Side-chain swaps in a minibinder against a Cohnella polyketide cyclase

The binder covers a largely hydrophobic patch on a polyketide cyclase from Cohnella. A helical stretch of the target presents leucine, isoleucine and aromatic side chains, neighbouring loops add a proline and more leucines, and a strand offers backbone for hydrogen bonding. The binder is a 94-residue miniprotein that lays its second and third helices against this surface. All structures and effects on binding described here come from computation, not from experiment.

The target sequence, which may be one domain of the full protein: MKFINSTIAEVSTEALWQAWADVPSWPQWDREIVEAKLEGPFAVGVSGGMKSAKGGVWSKFRIVGIDKAKGYSCIVPLPGGRLTFNRSFEKLNTGALRITHELDFTGLLGWLYAFIIGRPTNKIYPEMLQTFVELVQERDRKDGLPS

The starting binder: GIFTPEERAELRALLERARARHARTGGDPPPEPDEMTPEDRALIADVFDFLVRFLRARGFPVPEEPVDEESRARLAPFLLPQVARLAEIILAFQ

A model of the two together, with the target as the first chain:
């Protein structure tokens, strides 16, 4: 079961990647996370952790795909199932980016996780994604300063 | 919460059983299917029964066979050491 949220932003791909790769900053826009960390560089095969705002439960994730032209993918192993989160962008003819964050619950108990995790998160995701865009825009303004 | 007080108590009882098993077995590795005890089989059965009853009580269209017998038999040994984590995840989304 997939939950897909998209927004359009006038931001550079460089600022977008900087915001995505800054895993410790994820709690600044994702209200479902109170702490996030990565156990190495932002690269395929590297693991990290996210601490839930609800009940303080830690979840491990692993980066399983990076395509600089498209986005990245991570997996979160769950008992009897899996959460895959996919984050991507598409350049529009206006010069803006369409930024997409997807949650994909799979496996024999994927329907359970979609119900207890996916649906509540999806209700607030448009607002979280707007906050994310604002943070990416801040990074872009720093890069545009004359020197 | 999404749980009644009775559902929460039942889930905590399942969690307690799972933690007791972990203490006896050290958690890992998963047992072979023929090495599962009657208590192990009962725990897995009670977990699936709880999940089905919980969803049906809320009108969720639970498939006639949400986990087929072959898949359940293959999953059970690997799920068994993770029941405590499963229960903790479910309880966190109260």
């Amino acid at each position: 079961m997939k939950f897909i949220n998209s927004t359009i932003a006038e931001v550079s791909t460089e600022a977008l990647w900087q915001a995505w790769a800054d895993v410790p900053s994820w709690p600044q826009w994702d209200r479902e996370i109170v702490e996030a960390k990565l156990e190495g560089p932002f690269a395929v095969g590297v693991s990290g952790g996210m601490k839930s705002a609800k009940g303080g439960v830690w979840s491990k994730f692993r980066i399983v795909g990076i395509d600089k032209a498209k986005g990245y993918s991570c997996i979160v192993p769950l008992p009897g199932g899996r959460l895959t989160f996919n984050r991507s962008f598409e350049k529009l003819n206006t010069g803006a980016l369409r930024i997409t964050h997807e949650l994909d619950f799979t496996g024999l108990l994927g329907w359970l996780y979609a119900f207890i995790i996916g649906r509540p998160t999806n209700k607030i995701y448009p607002e979280m994604l707007q906050t994310f865009v604002e943070l990416v825009q801040e990074r872009d303004r720093k890069d545009g300063l004359p020197s | 919460g999404i749980f009644t007080p009775e559902e929460r108590a039942e889930l905590r009882a399942l969690l307690e059983r799972a933690r007791a098993r972990h203490a006896r077995t050290g958690g890992d590795p998963p047992p072979e299917p023929d090495e599962m005890t009657p208590e192990d089989r009962a725990l897995i059965a009670d977990v699936f029964d709880f999940l089905v009853r919980f969803l049906r009580a809320r009108g969720f269209p639970v498939p006639e066979e949400p986990v087929d017998e072959e898949s359940r038999a293959r999953l059970a040994p690997f799920l068994l050491p993770q029941v405590a984590r499963l229960a903790e995840i479910i309880l966190a989304f109260q």

At the start, the binder's second helix sets Leu51 against target Leu109 and Leu112, and Phe54 and Leu55 against target Phe115. In the third helix, Leu79, Gln82, Arg85, Leu86 and Ile89 gather around target Pro79. Binder Leu75 meets target Gly80 and Leu108, while binder Ile90 and Phe93 reach target Ile116 and its neighbours. Each design below is compared with the parent, meaning the best design up to that point.

The first design carries R85K, which is predicted to weaken binding. In the parent, binder Arg85 lies against target Pro79 and forms a hydrogen bond to the backbone of target Trp58. With lysine, the binder cannot be placed reliably, so its new contacts are unknown. Keeping the positive charge is evidently not enough. One possibility is that lysine's compact charge is harder to accommodate beside the proline than the charge spread over arginine's flat guanidinium group. The starting design remains the parent.

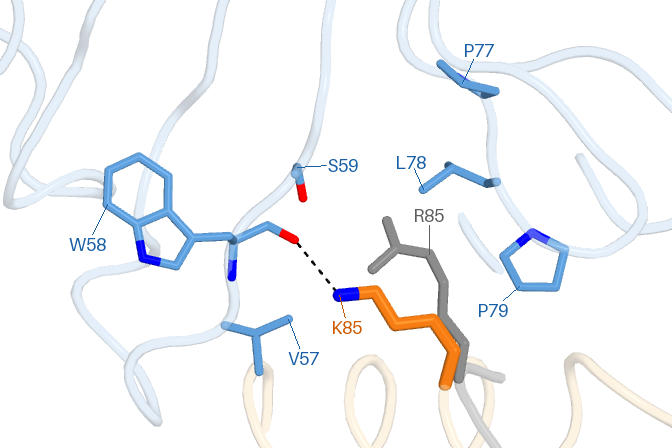
R85K near target Trp58, Ser59 and Pro79, with the old side chain in gray, the new one in orange and target residues in blue. Each close-up shows one of several predicted models, with close polar atoms joined by dashes; a bond that most other predictions lack is treated as absent in the text.

With R85E, computed binding also goes down. Again there is no trustworthy model of the complex. Glutamate is shorter than arginine, offers less hydrocarbon to target Pro79 and cannot donate a hydrogen bond to the Trp58 backbone. Since a positive and a negative replacement both fare worse, the sign of the charge alone does not explain the results. Arg85 stays.

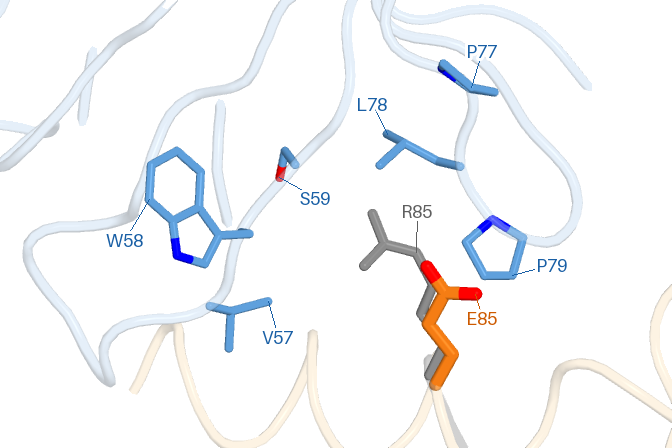
R85E, shown with target Val57, Trp58, Ser59 and Pro79.

F60L is predicted to strengthen binding greatly. Binder Phe60, in the loop after the second helix, has no consistent contact with the target, whereas Leu60 rests against target Phe115. Other contacts shift too: binder Phe3 reaches target Ile116, binder Glu65 reaches target Leu108, and binder Leu55 leaves Phe115. A branched, smaller side chain may fit beside the target's ring where a second rigid ring does not, letting the binder settle differently. This design becomes the parent.

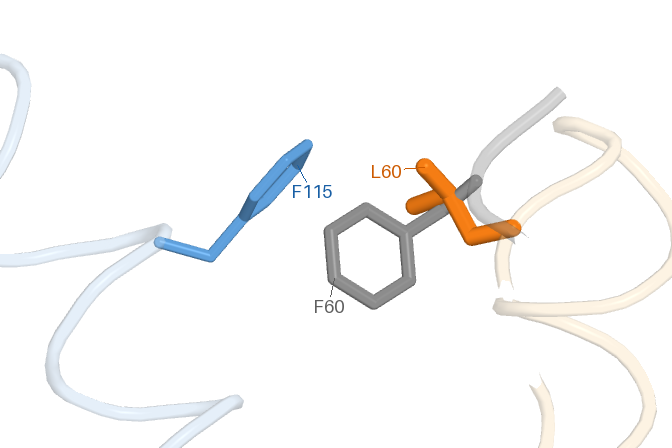
F60L beside target Phe115.

Next comes Q82R, and computed binding falls sharply. Binder Gln82 belongs to the third-helix group around target Pro79, and the arginine variant yields no dependable bound arrangement. Glutamine is polar but neutral, and can lay its methylene groups against a proline ring. Arginine adds both length and charge, either of which could disturb that fit. The swap is dropped.

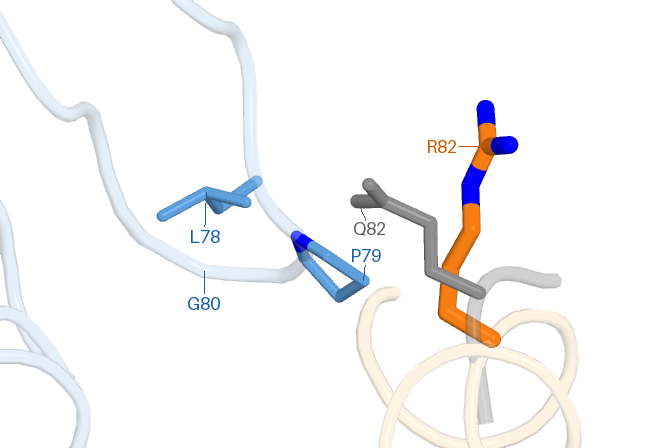
Q82R with target Leu78, Pro79 and Gly80.

L79Q is predicted to be very harmful. Binder Leu79 touches target Pro79 in the parent (the shared number is a coincidence), but with glutamine the binder's position becomes uncertain. A proline ring presents a nonpolar face, so a plausible reading is that an amide here gives up water without finding a hydrogen-bonding partner in return. The parent keeps its leucine.

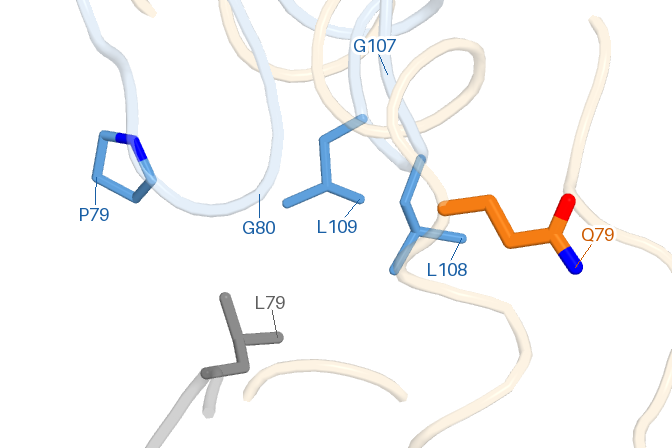
L79Q laid onto the earlier design's pose, near target Pro79, Gly80, Leu108 and Leu109.

L79S, at the same position, is predicted to weaken binding greatly as well. No reliable complex emerges to show what replaces the leucine's contact with target Pro79. Serine is small and polar, whereas glutamine is closer to leucine in size. Their shared outcome suggests that hydrophobic character matters here, beyond simply filling space. Leu79 is retained.

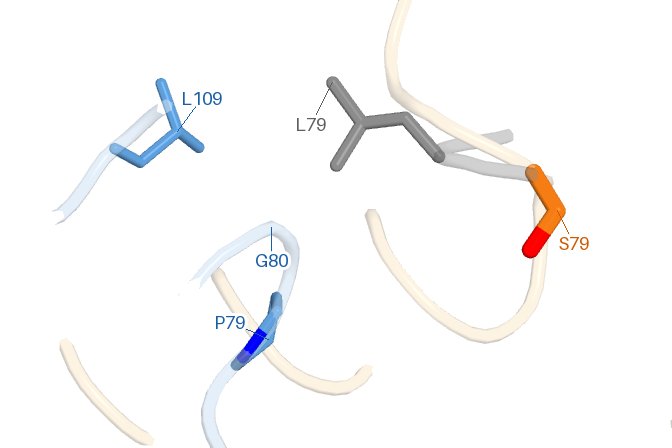
L79S laid onto the earlier design's pose, with target Pro79, Gly80 and Leu109.

Computed binding goes down with I2S. In the current parent, Ile2 in the binder's N-terminal loop leans on target Phe115 and Ile116, while Ser2 makes no lasting contact. Binder Arg85 gains a hydrogen bond to target Ser59, but binder Leu86, Ile90 and Phe93 lose touch with target Leu109, Leu112 and Lys54, respectively. The isoleucine probably helps seat the binder on the hydrophobic target helix, and the new hydrogen bond does not appear to compensate. Ile2 stays.

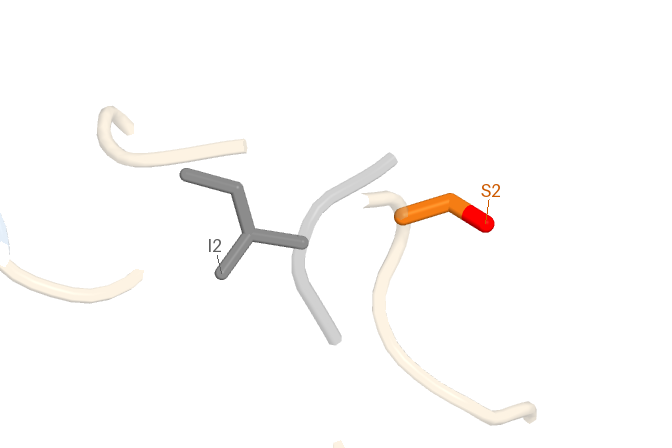
I2S with the old binder laid onto the new pose and no target residue close enough to be drawn.

The next design carries L55G, and computed binding rises by a large margin. Binder Leu55, in the second helix, sits against target Trp111 in the parent, and glycine only grazes that ring. Meanwhile, binder Leu51 gains contact with target Leu109, binder Phe54 with target Leu112, and binder Leu60 with Trp111 itself. Glycine usually costs a helix some stability, but here removing the side chain may make room for the bulky tryptophan and let the neighbours close in. A residue can touch the target and still be in the way. The parent is now L55G/F60L.

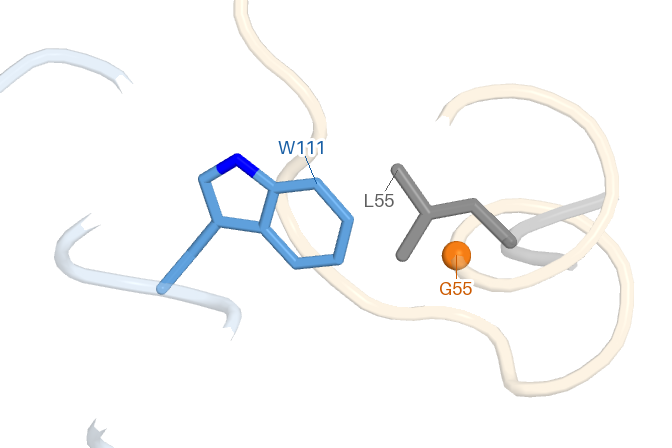
L55G beside target Trp111.

F48Y is predicted to weaken binding substantially. Binder Phe48, in the second helix, has no regular contact with the target. Tyr48 just brushes target Leu108, and binder Phe3 loses its contact with target Ile116. These small changes do not readily explain so large an effect. The added hydroxyl might be poorly tolerated within the binder's own packing, but that is conjecture. The swap is not kept.

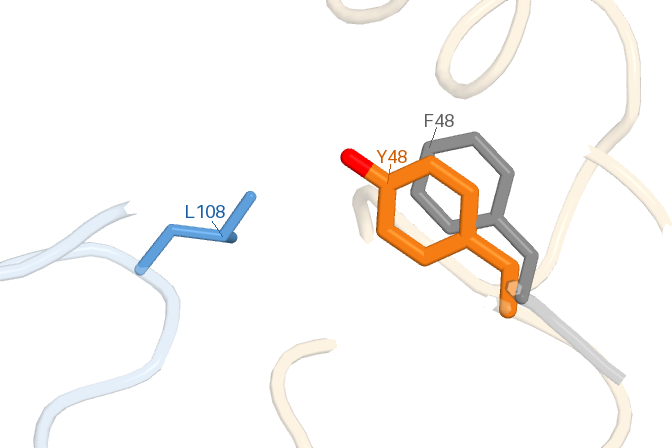
F48Y with target Leu108.

L75R is predicted to be harmless, with no clear gain. Both leucine and arginine at this third-helix position contact target Leu108, and binder Leu79 picks up its contact with target Pro79, which comes and goes among these models. Arginine's hydrocarbon stem can probably stand in for leucine while its charged tip stays in water. The parent is unchanged.

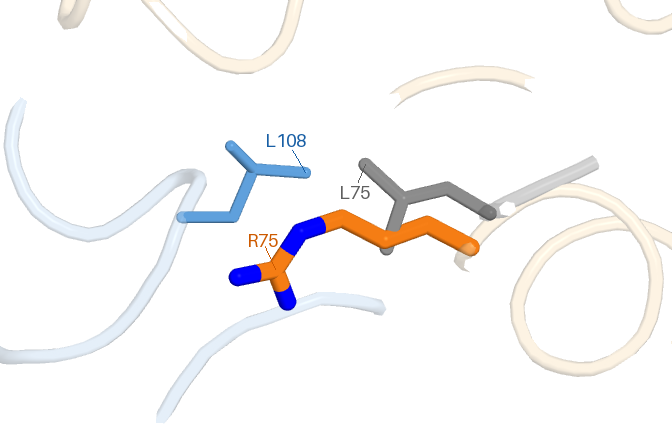
L75R next to target Leu108.

With E65F, computed binding drops. Glu65, in the binder loop between the second and third helices, already lies against target Leu108, and phenylalanine does the same. Binder Pro63 gains contact with Leu108 and binder Phe54 with target Trp111, but binder Leu75 loses Leu108. The ring may simply compete with Leu75 for one small surface, though the contacts do not settle the cause. Glu65 is retained.

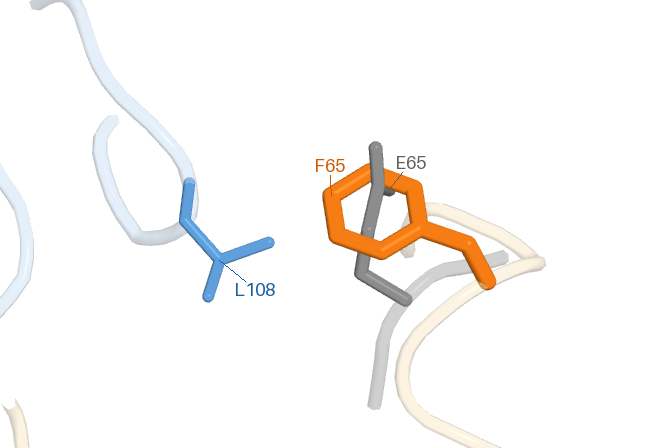
E65F alongside target Leu108.

L51F is predicted to be strongly harmful. Binder Leu51 meets target Leu109, whereas Phe51 meets target Trp111 and Leu112 instead. Over on the third helix, binder Ile89 loses target Tyr113. Both side chains are hydrophobic, so shape is the likelier problem: the larger ring may not fit the leucine's place and may shift the interface as it finds another. Leu51 stays.

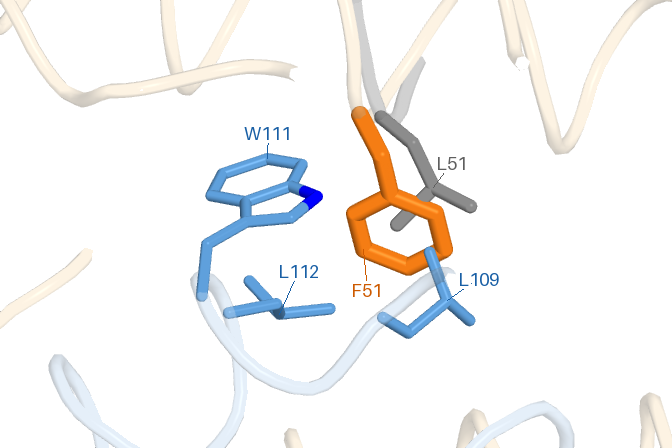
L51F among target Leu109, Trp111 and Leu112.

V62H lowers computed binding. Val62, in the binder's connecting loop, nestles against target Trp111. Histidine does not hold that contact, and the adjacent binder Pro61 also comes away from the tryptophan, although binder Leu79 regains target Pro79. The broad indole ring seems better served by a compact nonpolar side chain than by a more polar imidazole. The parent keeps Val62.

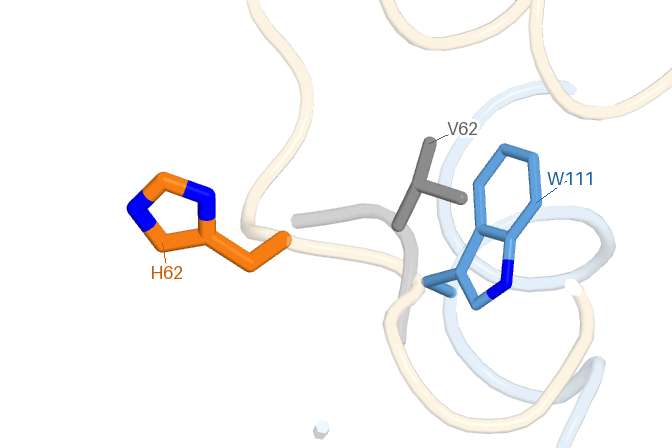
V62H near target Trp111.

R85M leaves computed binding about the same. Methionine preserves the contact with target Pro79 but gives up arginine's hydrogen bond to the backbone of target Trp58, so that bond appears dispensable in this parent. Taken with the lysine and glutamate designs, this suggests that the position suits a long side chain that covers the proline without bringing a concentrated charge. Those swaps were made in an earlier parent, however, so the comparison is imperfect. Arg85 is carried forward.

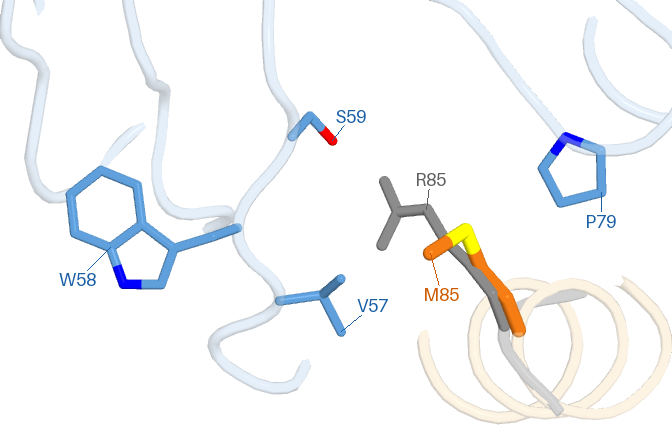
R85M with target Val57, Trp58, Ser59 and Pro79.

F3L is predicted to be helpful. Binder Phe3, in the N-terminal loop, touches target Ile116, while Leu3 has no persistent target contact. Elsewhere, binder Leu79 regains target Pro79, but that also happens with L75R and V62H, neither of which improves on the parent. The contacts therefore leave this gain unexplained. The swap is kept in the new parent.

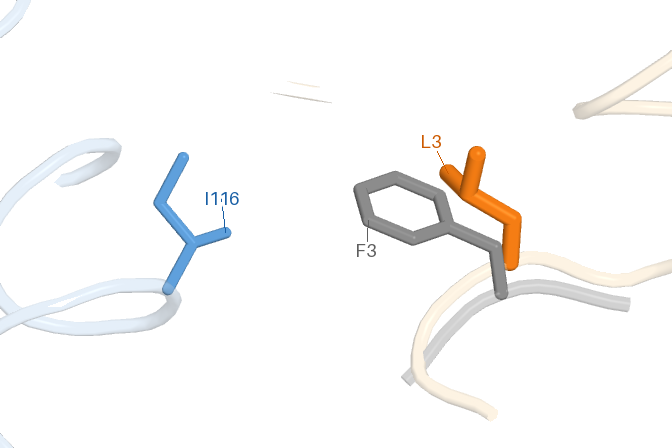
F3L with target Ile116.

I90M makes no appreciable difference to predicted binding. At this third-helix position, isoleucine and methionine both rest on target Leu112. The site appears to accept either a branched or a flexible hydrophobic side chain of about this size. Ile90 remains.

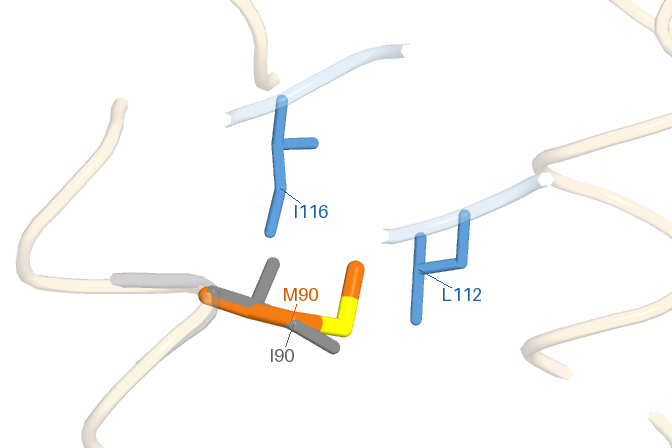
I90M beside target Leu112 and Ile116.

The best design overall is F3L/L55G/F60L. Its predicted binding is far better than that of the start, and its interface is modelled with confidence.

Its sequence: GILTPEERAELRALLERARARHARTGGDPPPEPDEMTPEDRALIADVFDFLVRFGRARGLPVPEEPVDEESRARLAPFLLPQVARLAEIILAFQ

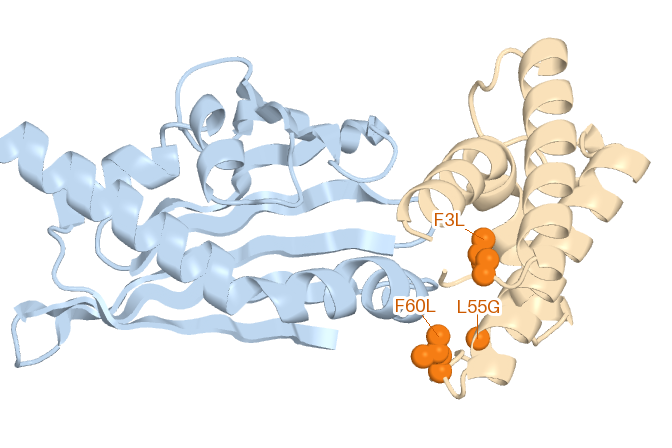
The whole final complex, with the target in pale blue, the binder in pale orange and the side chains changed by F3L/L55G/F60L as orange spheres.

For this target, the predictions favor closely fitted nonpolar cover over two neighbouring areas. One centres on target Pro79, surrounded by binder Leu79, Gln82, Arg85, Leu86 and Ile89. Here they favor leucine over polar residues at binder position 79, glutamine over arginine at 82, and arginine or methionine at 85, where lysine and glutamate are best avoided.

The other area runs from target Leu108 to Ile117. Binder Leu51 meets target Leu109, the binder loop from Leu60 to Pro63 covers target Trp111, and binder Ile2, Phe54, Ile90 and Phe93 spread over target Leu112, Phe115, Ile116 and Ile117. The predictions favor aliphatic side chains at binder positions 2, 3, 51, 60 and 62, and glycine over leucine at 55, while tolerating arginine at 75 and methionine at 90. They disfavor serine at 2, histidine at 62, tyrosine at 48 and phenylalanine at 51 or 65. Although this surface is hydrophobic, the modelled binder generally does better with modest side chains that leave room for the target's rings than with added bulk of its own.